The starting design was a 124-residue nanobody that sat against a mostly helical face of its target, a ferredoxin from Pseudomonadota.

Target sequence: MSIHKMIALHPDVGEDFNETLATAARHAMFCAEMCTSCGDACVAEAMDMAQCIRSCLDCADVCAATGRLAIRRTGQNIETLRLMLESCARVCELCAEECARHEHEHCRLCAEMCRECAADCRRAIPTVQ

Starting nanobody: QWQLVESGGGLVQAGGSLRLSCTASGRNFRVYSMGWYRQTAGNEREWVAYISYTGSTNYADSVKGRFTISRDNAKNTVYLQMNSLKPEDTAVYYCAAGAGDPGGGYDEDDYESWGQGTPVTVSS

Backbone model:
Amino acid sequence: MSIHKMIALHPDVGEDFNETLATAARHAMFCAEMCTSCGDACVAEAMDMAQCIRSCLDCADVCAATGRLAIRRTGQNIETLRLMLESCARVCELCAEECARHEHEHCRLCAEMCRECAADCRRAIPTVQ
Amino acid sequence: QWQLVESGGGLVQAGGSLRLSCTASGRNFRVYSMGWYRQTAGNEREWVAYISYTGSTNYADSVKGRFTISRDNAKNTVYLQMNSLKPEDTAVYYCAAGAGDPGGGYDEDDYESWGQGTPVTVSS
């Protein structure tokens, strides 16, 4: 089930769907899931992962909020949406940098998704003029 | 932007085998689940196979036991090994990609990017 279909049915969307923004919303929600799982996996590791846990949890919160904001189409929210997309991109980059310091497979996957989400948020920013 | 490029299609006799490849670029392949679809002239695309970003697979009933989907994350490539081919398998085969795990992979709306297609003809 894709959020794309729900957004396409929105009364205010009509024929101008803004697929780039919808993709950023989907990826932000998935990134939030990945970061939540990775942070929890870091808690279970035998070594001290405190900074990675913190970074993952912070990133998960920002991505979840951004994903929810980026789904909406009613009215004008350009300033709020651009601010959150910019913040999400930076937070995802920081989380990817922290996760990349570790050799655990869950850290590697999380870092890769954070890089994807950051790129998607940056691609979406100019579309929300 | 994602680019997905299929290869490996062609003409083959019934009972034969082909291996399709789909190479991805422009994004982090490891977090993408991949699917194969096929389409005959005048018809909607038909789902064939799915592999999640974690390696879980699923197949359409019409190809189970004959087709195998696999992935090589180091090469950013997904494969479809097609064995015991039948004339009914004649179609243009498309590779599709979507981030995350769409839960079974058969819904076209779960995929964000599509390849150009590679034609497969199975002669009797």

All structures and outcomes here came from computation, not from an assay. Numbering is sequential along each chain and follows no antibody scheme.

CDR1 lay along an acidic stretch of the target, made up of E105, E112, E116 and D120. In CDR2, Y53 rested on target F30 and M34. CDR3 met target R26 and H27 and reached the N-terminal M1, S2 and K5. Each round was compared with the baseline, meaning the best design up to that point.

The first round was G98A, at a CDR3 glycine with no consistent target contact. Predicted affinity rose, and A98 joined the baseline. The alanine only grazed target R26, while binder D110 lost its backbone hydrogen bond to that residue. The contacts don't explain the gain, though replacing glycine may have steadied the loop.

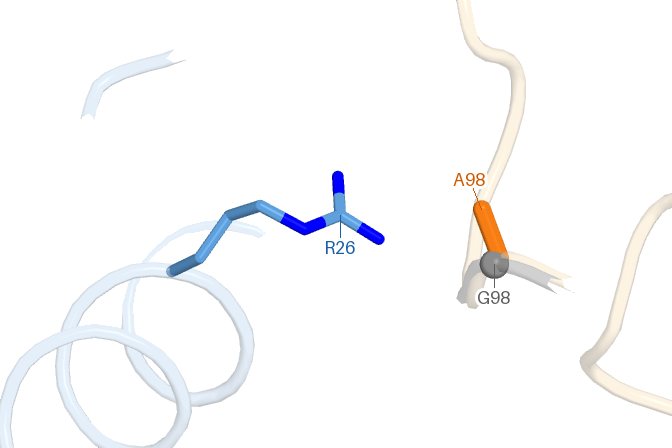
G98A beside target R26, with the old side chain in gray, the new one in orange and the target in blue. Only one of the repeated predictions is pictured each time, with dashes for its possible hydrogen bonds; only those that persist from model to model count as bonds in the text.

Next came D109I in CDR3, where the aspartate had a salt bridge to target K5 and a backbone hydrogen bond to S2. On predicted binding, the baseline won by a wide margin. Isoleucine lay against target H4, K5 and F17, but both polar links disappeared, as did binder D110's hydrogen bonds to the target backbone. Nonpolar contact apparently could not replace the charge pair.

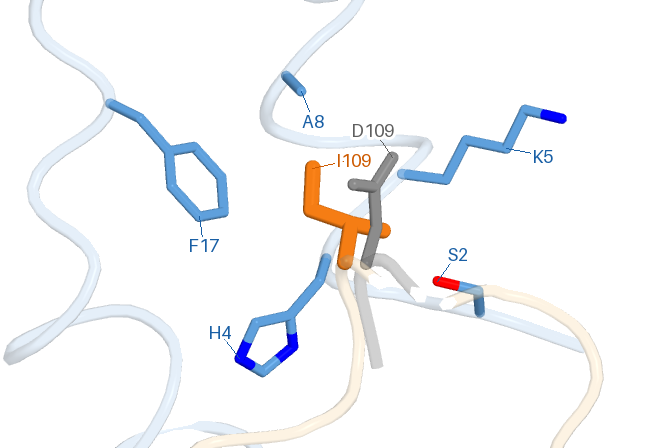
D109I near target S2, H4, K5 and F17, with the old binder laid onto the new pose.

Round three combined Y32S in CDR1 with G100L in CDR3. The tyrosine had leaned on and hydrogen-bonded to target E116, and the glycine had brushed target F30. The pair was predicted to weaken binding severely. The variant could not be placed reliably on the target, and this round alone could not divide the blame.

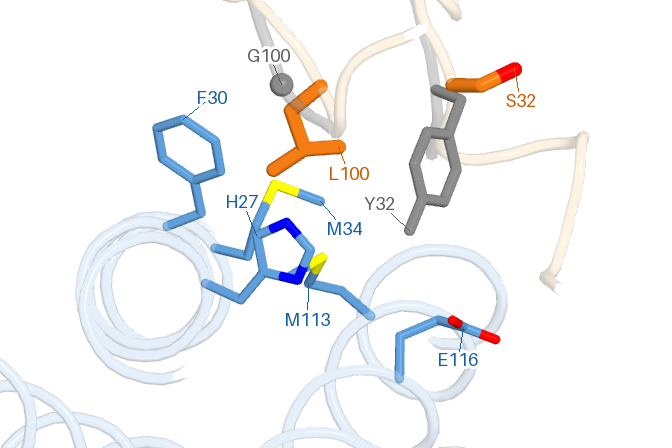
Y32S and G100L with target H27, F30, M113 and E116.

Round four was binder E112Y. This CDR3 glutamate had formed a salt bridge with target R26 while touching and hydrogen-bonding to H27. According to the model, the mutation probably cut affinity sharply. Tyrosine still bonded to H27 and also touched target T23, so the missing charge pair with R26 was the likely cost.

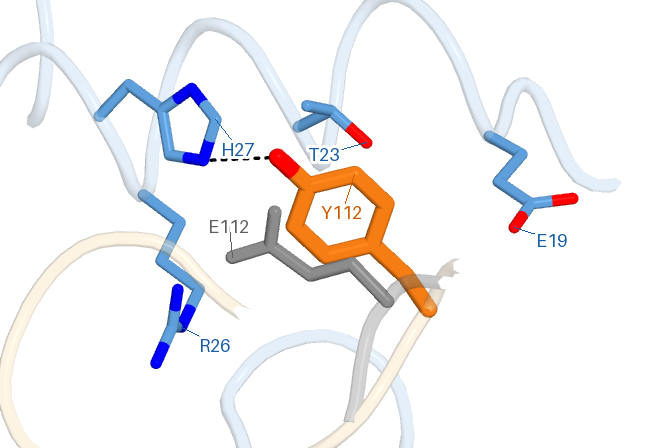
Binder E112Y among target E19, T23, R26 and H27.

Y32L then changed the tyrosine bonded to target E116, with no accompanying mutation. The prediction suggested a far less potent binder. Leucine found no lasting contact, and binder N28 lost its hydrogen bonds to target E116 and the backbone of target E112. Position 32 seemed to need a hydrogen-bond donor long enough to reach the carboxylate.

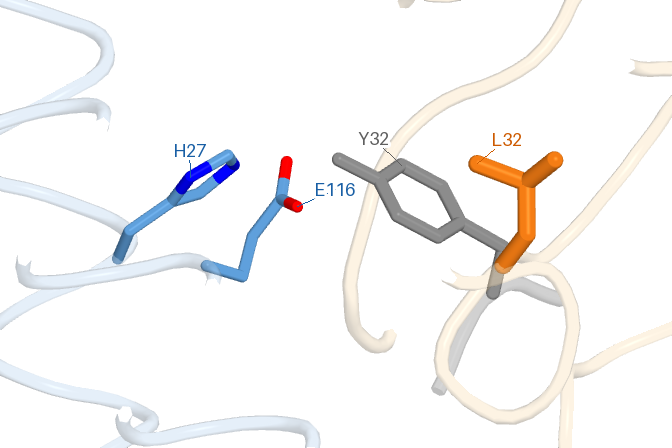
Y32L with target H27 and E116.

Round six paired N28Y with Y53T. The CDR1 asparagine had hydrogen-bonded to target E112 and E116, and the CDR2 tyrosine had covered target F30, M34 and L109. This variant was expected to bind much less strongly. No trustworthy pose emerged. Extra bulk at 28 or reduced hydrophobic cover at 53 could have been responsible.

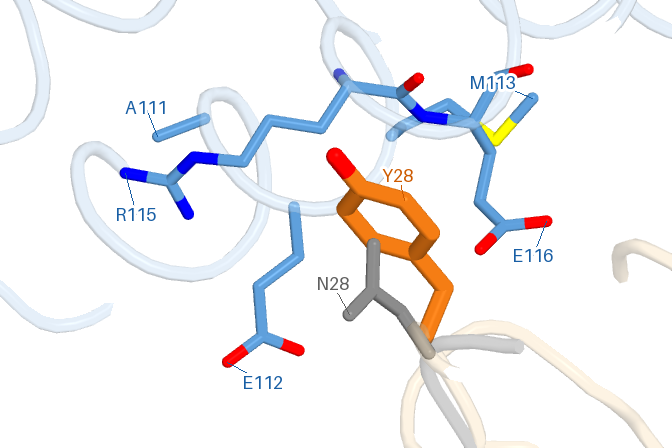
N28Y near target E112, R115 and E116, with the variant laid onto the earlier design's pose.

Binder E112T revisited the glutamate that held target R26 and H27. Relative to the baseline, computed affinity fell steeply. Threonine touched only target T23, and binder A99 lost its backbone hydrogen bond to R26. A short, neutral side chain was probably unable to serve either of the glutamate's partners.

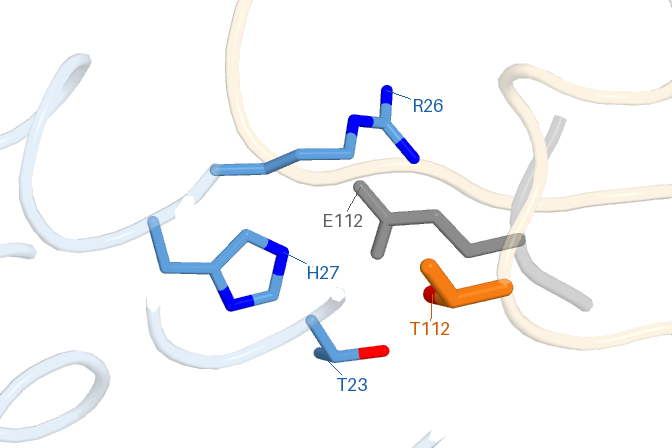
Binder E112T with target T23, R26 and H27.

Round eight took G100L alone, at the glycine that skimmed target F30. The predicted advantage lay heavily with the baseline. Leucine did add contacts with target H27, F30 and M113, but in CDR1, N28 lost hydrogen bonds and R27 no longer rested against target E116. Bulk here may have displaced the neighboring loop, a reminder that local gains can cost contacts elsewhere.

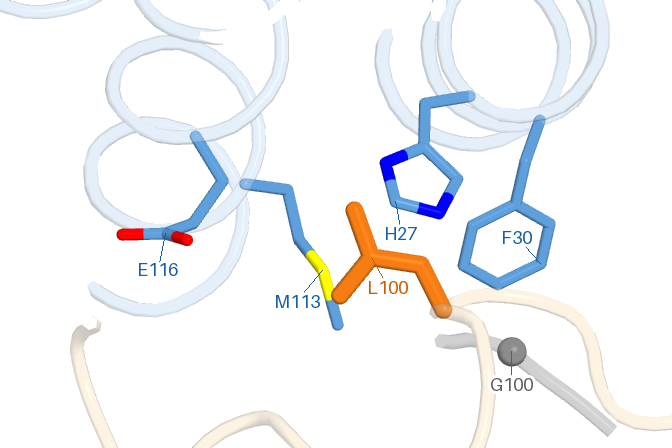
G100L among target H27, F30, M113 and E116.

Binder E112D shortened the acid facing target R26 and H27 by one carbon. It was predicted to lower affinity, though less drastically than tyrosine or threonine. Aspartate kept the salt bridge and hydrogen bond but no longer nestled against H27, and binder Y53 lost touch with target L109. Together, the three substitutions suggested that charge mattered most and reach mattered too.

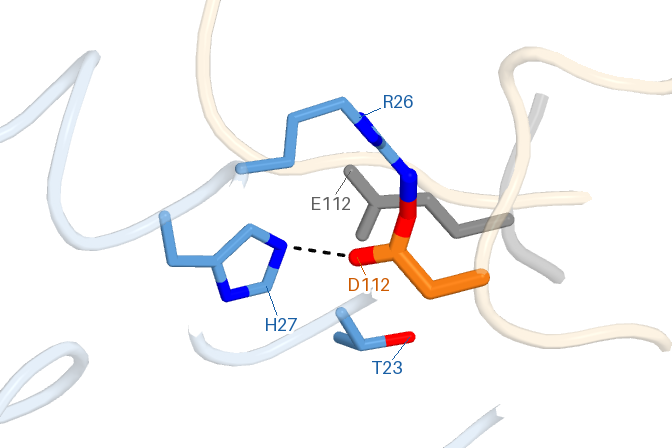
Binder E112D with target T23, R26 and H27.

Round ten combined Y32F, at the tyrosine bonded to target E116, with D110I, at a CDR3 aspartate bonded to the backbone of target M1 and S2. In the model, the pair probably reduced affinity. Phenylalanine stayed against E116 without a hydrogen bond, and isoleucine made only glancing contact with M1 and S2. Either polar loss could have mattered, even though binder D107 picked up a bond to the M1 backbone.

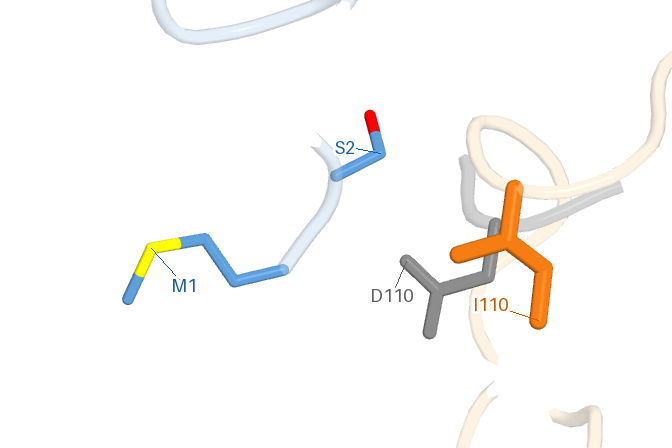
D110I beside target M1 and S2.

D107N neutralized a CDR3 aspartate that only just reached target M1. Predicted potency was about equal, so the baseline stayed. Asparagine made no persistent contact, suggesting that this position contributed little to the interface.

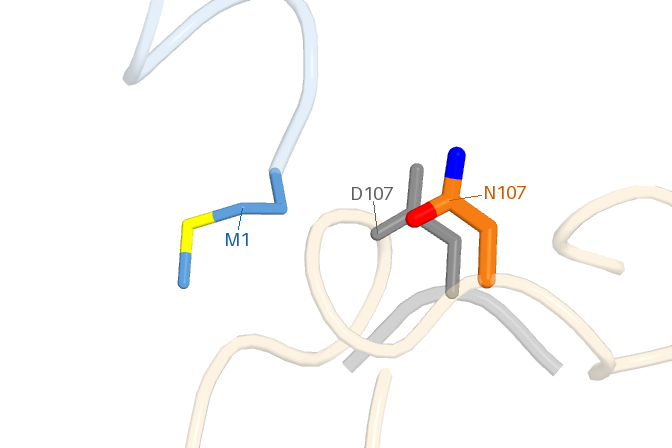
D107N near target M1.

Round twelve was A99D in CDR3, where alanine sat against target H27 and made a backbone hydrogen bond to R26. The variant was predicted to bind far more weakly. It had no dependable pose to inspect, but a carboxylate would plausibly be costly to bury near the nonpolar target residues F30 and M113.

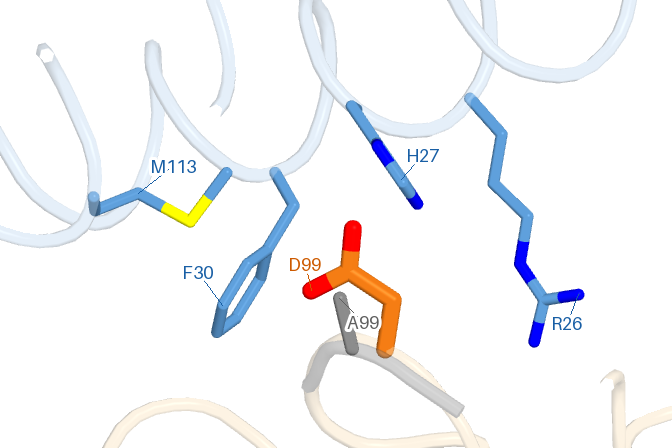
A99D with target R26, H27, F30 and M113.

Round thirteen brought Y53F and A99V together. The tyrosine had covered target F30, M34 and L109, while the alanine had met target R26 and H27. Modelled affinity rose, and both mutations joined A98 in the baseline. Phenylalanine kept the tyrosine's partners, whereas valine touched target F30 and M113 as well as H27. Better hydrophobic filling at 99 was a plausible reason, though this round did not isolate it.

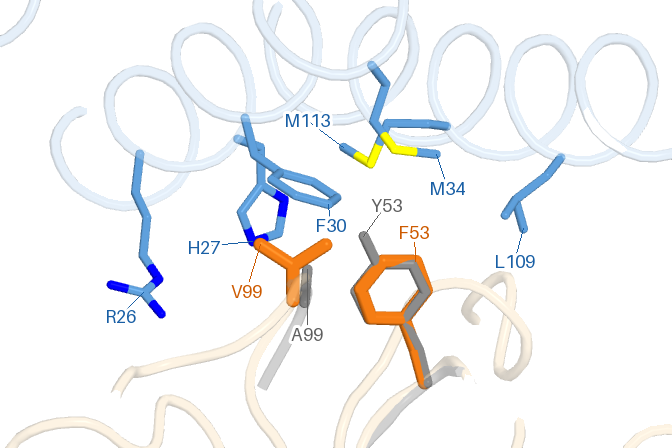
Y53F and A99V with target H27, F30, M34, L109 and M113.

On that background, Y32R replaced the tyrosine hydrogen-bonded to target E116. Predicted binding favored the variant, and R32 was carried forward. Arginine formed a salt bridge with E116, and binder N28 and V99 gained contacts there too, while binder R27 gave up its salt bridges to target E116 and D120. A long, positively charged donor likely suited this carboxylate, which serine, leucine and phenylalanine could not engage in the same way.

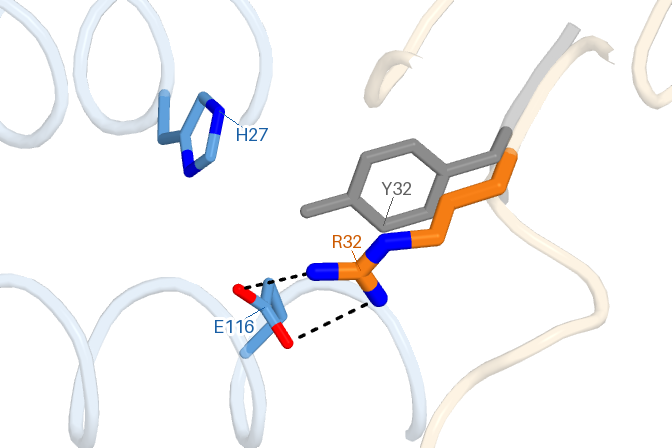
Y32R with target H27 and E116.

R30E reversed the charge of a CDR1 arginine that formed salt bridges with target E105 and E112. It came out as affinity-lowering in the prediction. The glutamate paired with target R108 and touched L109, but it sat close to the negative E105, and binder V31 lost contact with target E112 and M113. Repulsion and looser packing probably outweighed the new pairing.

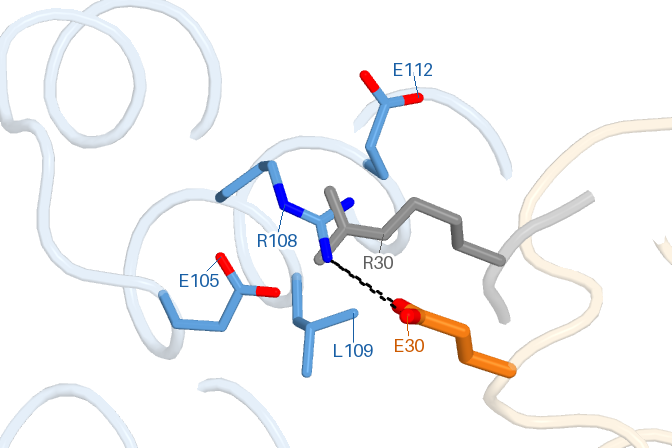
R30E among target E105, R108, L109 and E112.

F53Y restored the hydroxyl to a ring that now lay on target F30 and L109. By the model's estimate, affinity was probably unchanged, and F53 stayed. Tyrosine touched those same residues plus target M34. Either ring seemed adequate, which pointed to A99V as the likelier source of the gain in round thirteen.

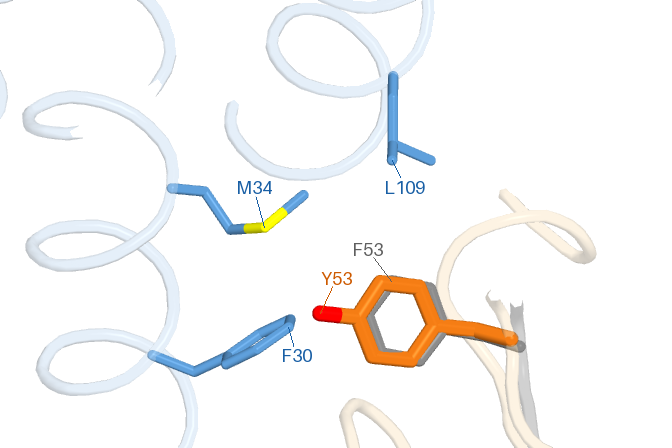
F53Y against target F30, M34 and L109.

Round seventeen combined N28Q and F29G in CDR1. The asparagine had touched and hydrogen-bonded to target E116, while the phenylalanine had scarcely met target E112. The variant was expected to bind much less tightly, and its position on the target was uncertain. The longer amide may have fitted poorly, or glycine may have loosened the loop, but the two were not tested separately.

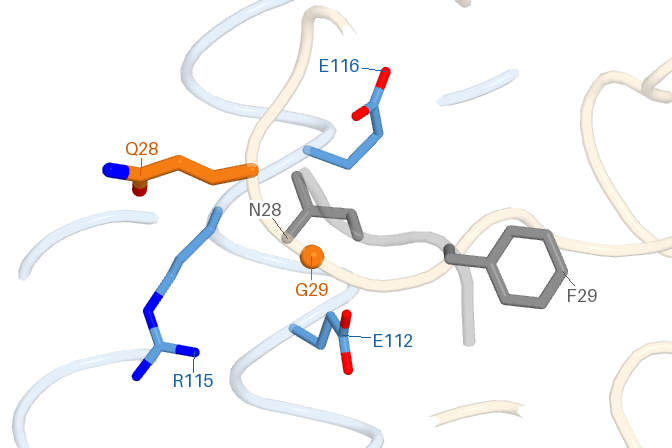
N28Q and F29G near target E112, R115 and E116, with the variant laid onto the earlier design's pose.

The best design overall was the one from round fourteen, carrying Y32R, Y53F, G98A and A99V. It was predicted to bind far better than the start, with moderate confidence in the modelled interface.

Final nanobody: QWQLVESGGGLVQAGGSLRLSCTASGRNFRVRSMGWYRQTAGNEREWVAYISFTGSTNYADSVKGRFTISRDNAKNTVYLQMNSLKPEDTAVYYCAAAVGDPGGGYDEDDYESWGQGTPVTVSS

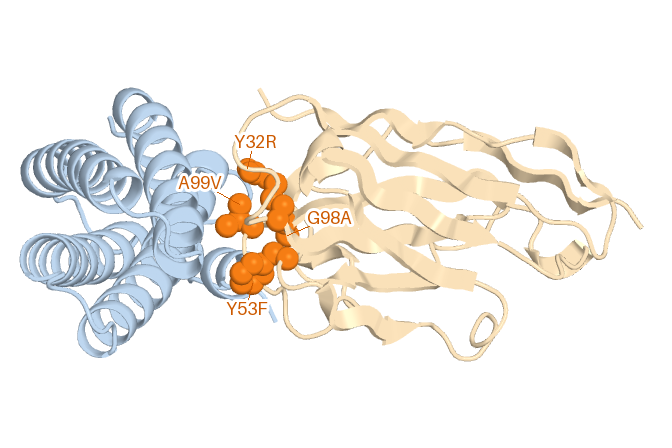
The whole final complex, with the target in pale blue, the binder in pale orange and the side chains that differ from the start as orange spheres.

For this target, the predictions favored matched charges around a modest hydrophobic center. In CDR1, that meant arginine at 30 facing target E105 and E112, arginine at 32 facing target E116, and N28 and V31 retained alongside. In CDR3, it meant glutamate at 112 for target R26 and H27, aspartate at 109 for target K5, and probably aspartate at 110 for the target's N-terminal backbone. Between them, the target patch around F30, L109 and M113 was best served by an aromatic ring at binder position 53 and valine at 99, flanked by alanine at 98 and glycine at 100. The predictions argued against acids at binder positions 30 or 99, leucine at 32 or 100, shortening the glutamate at 112, and trading the salt bridges at 109 or 112 for uncharged contact.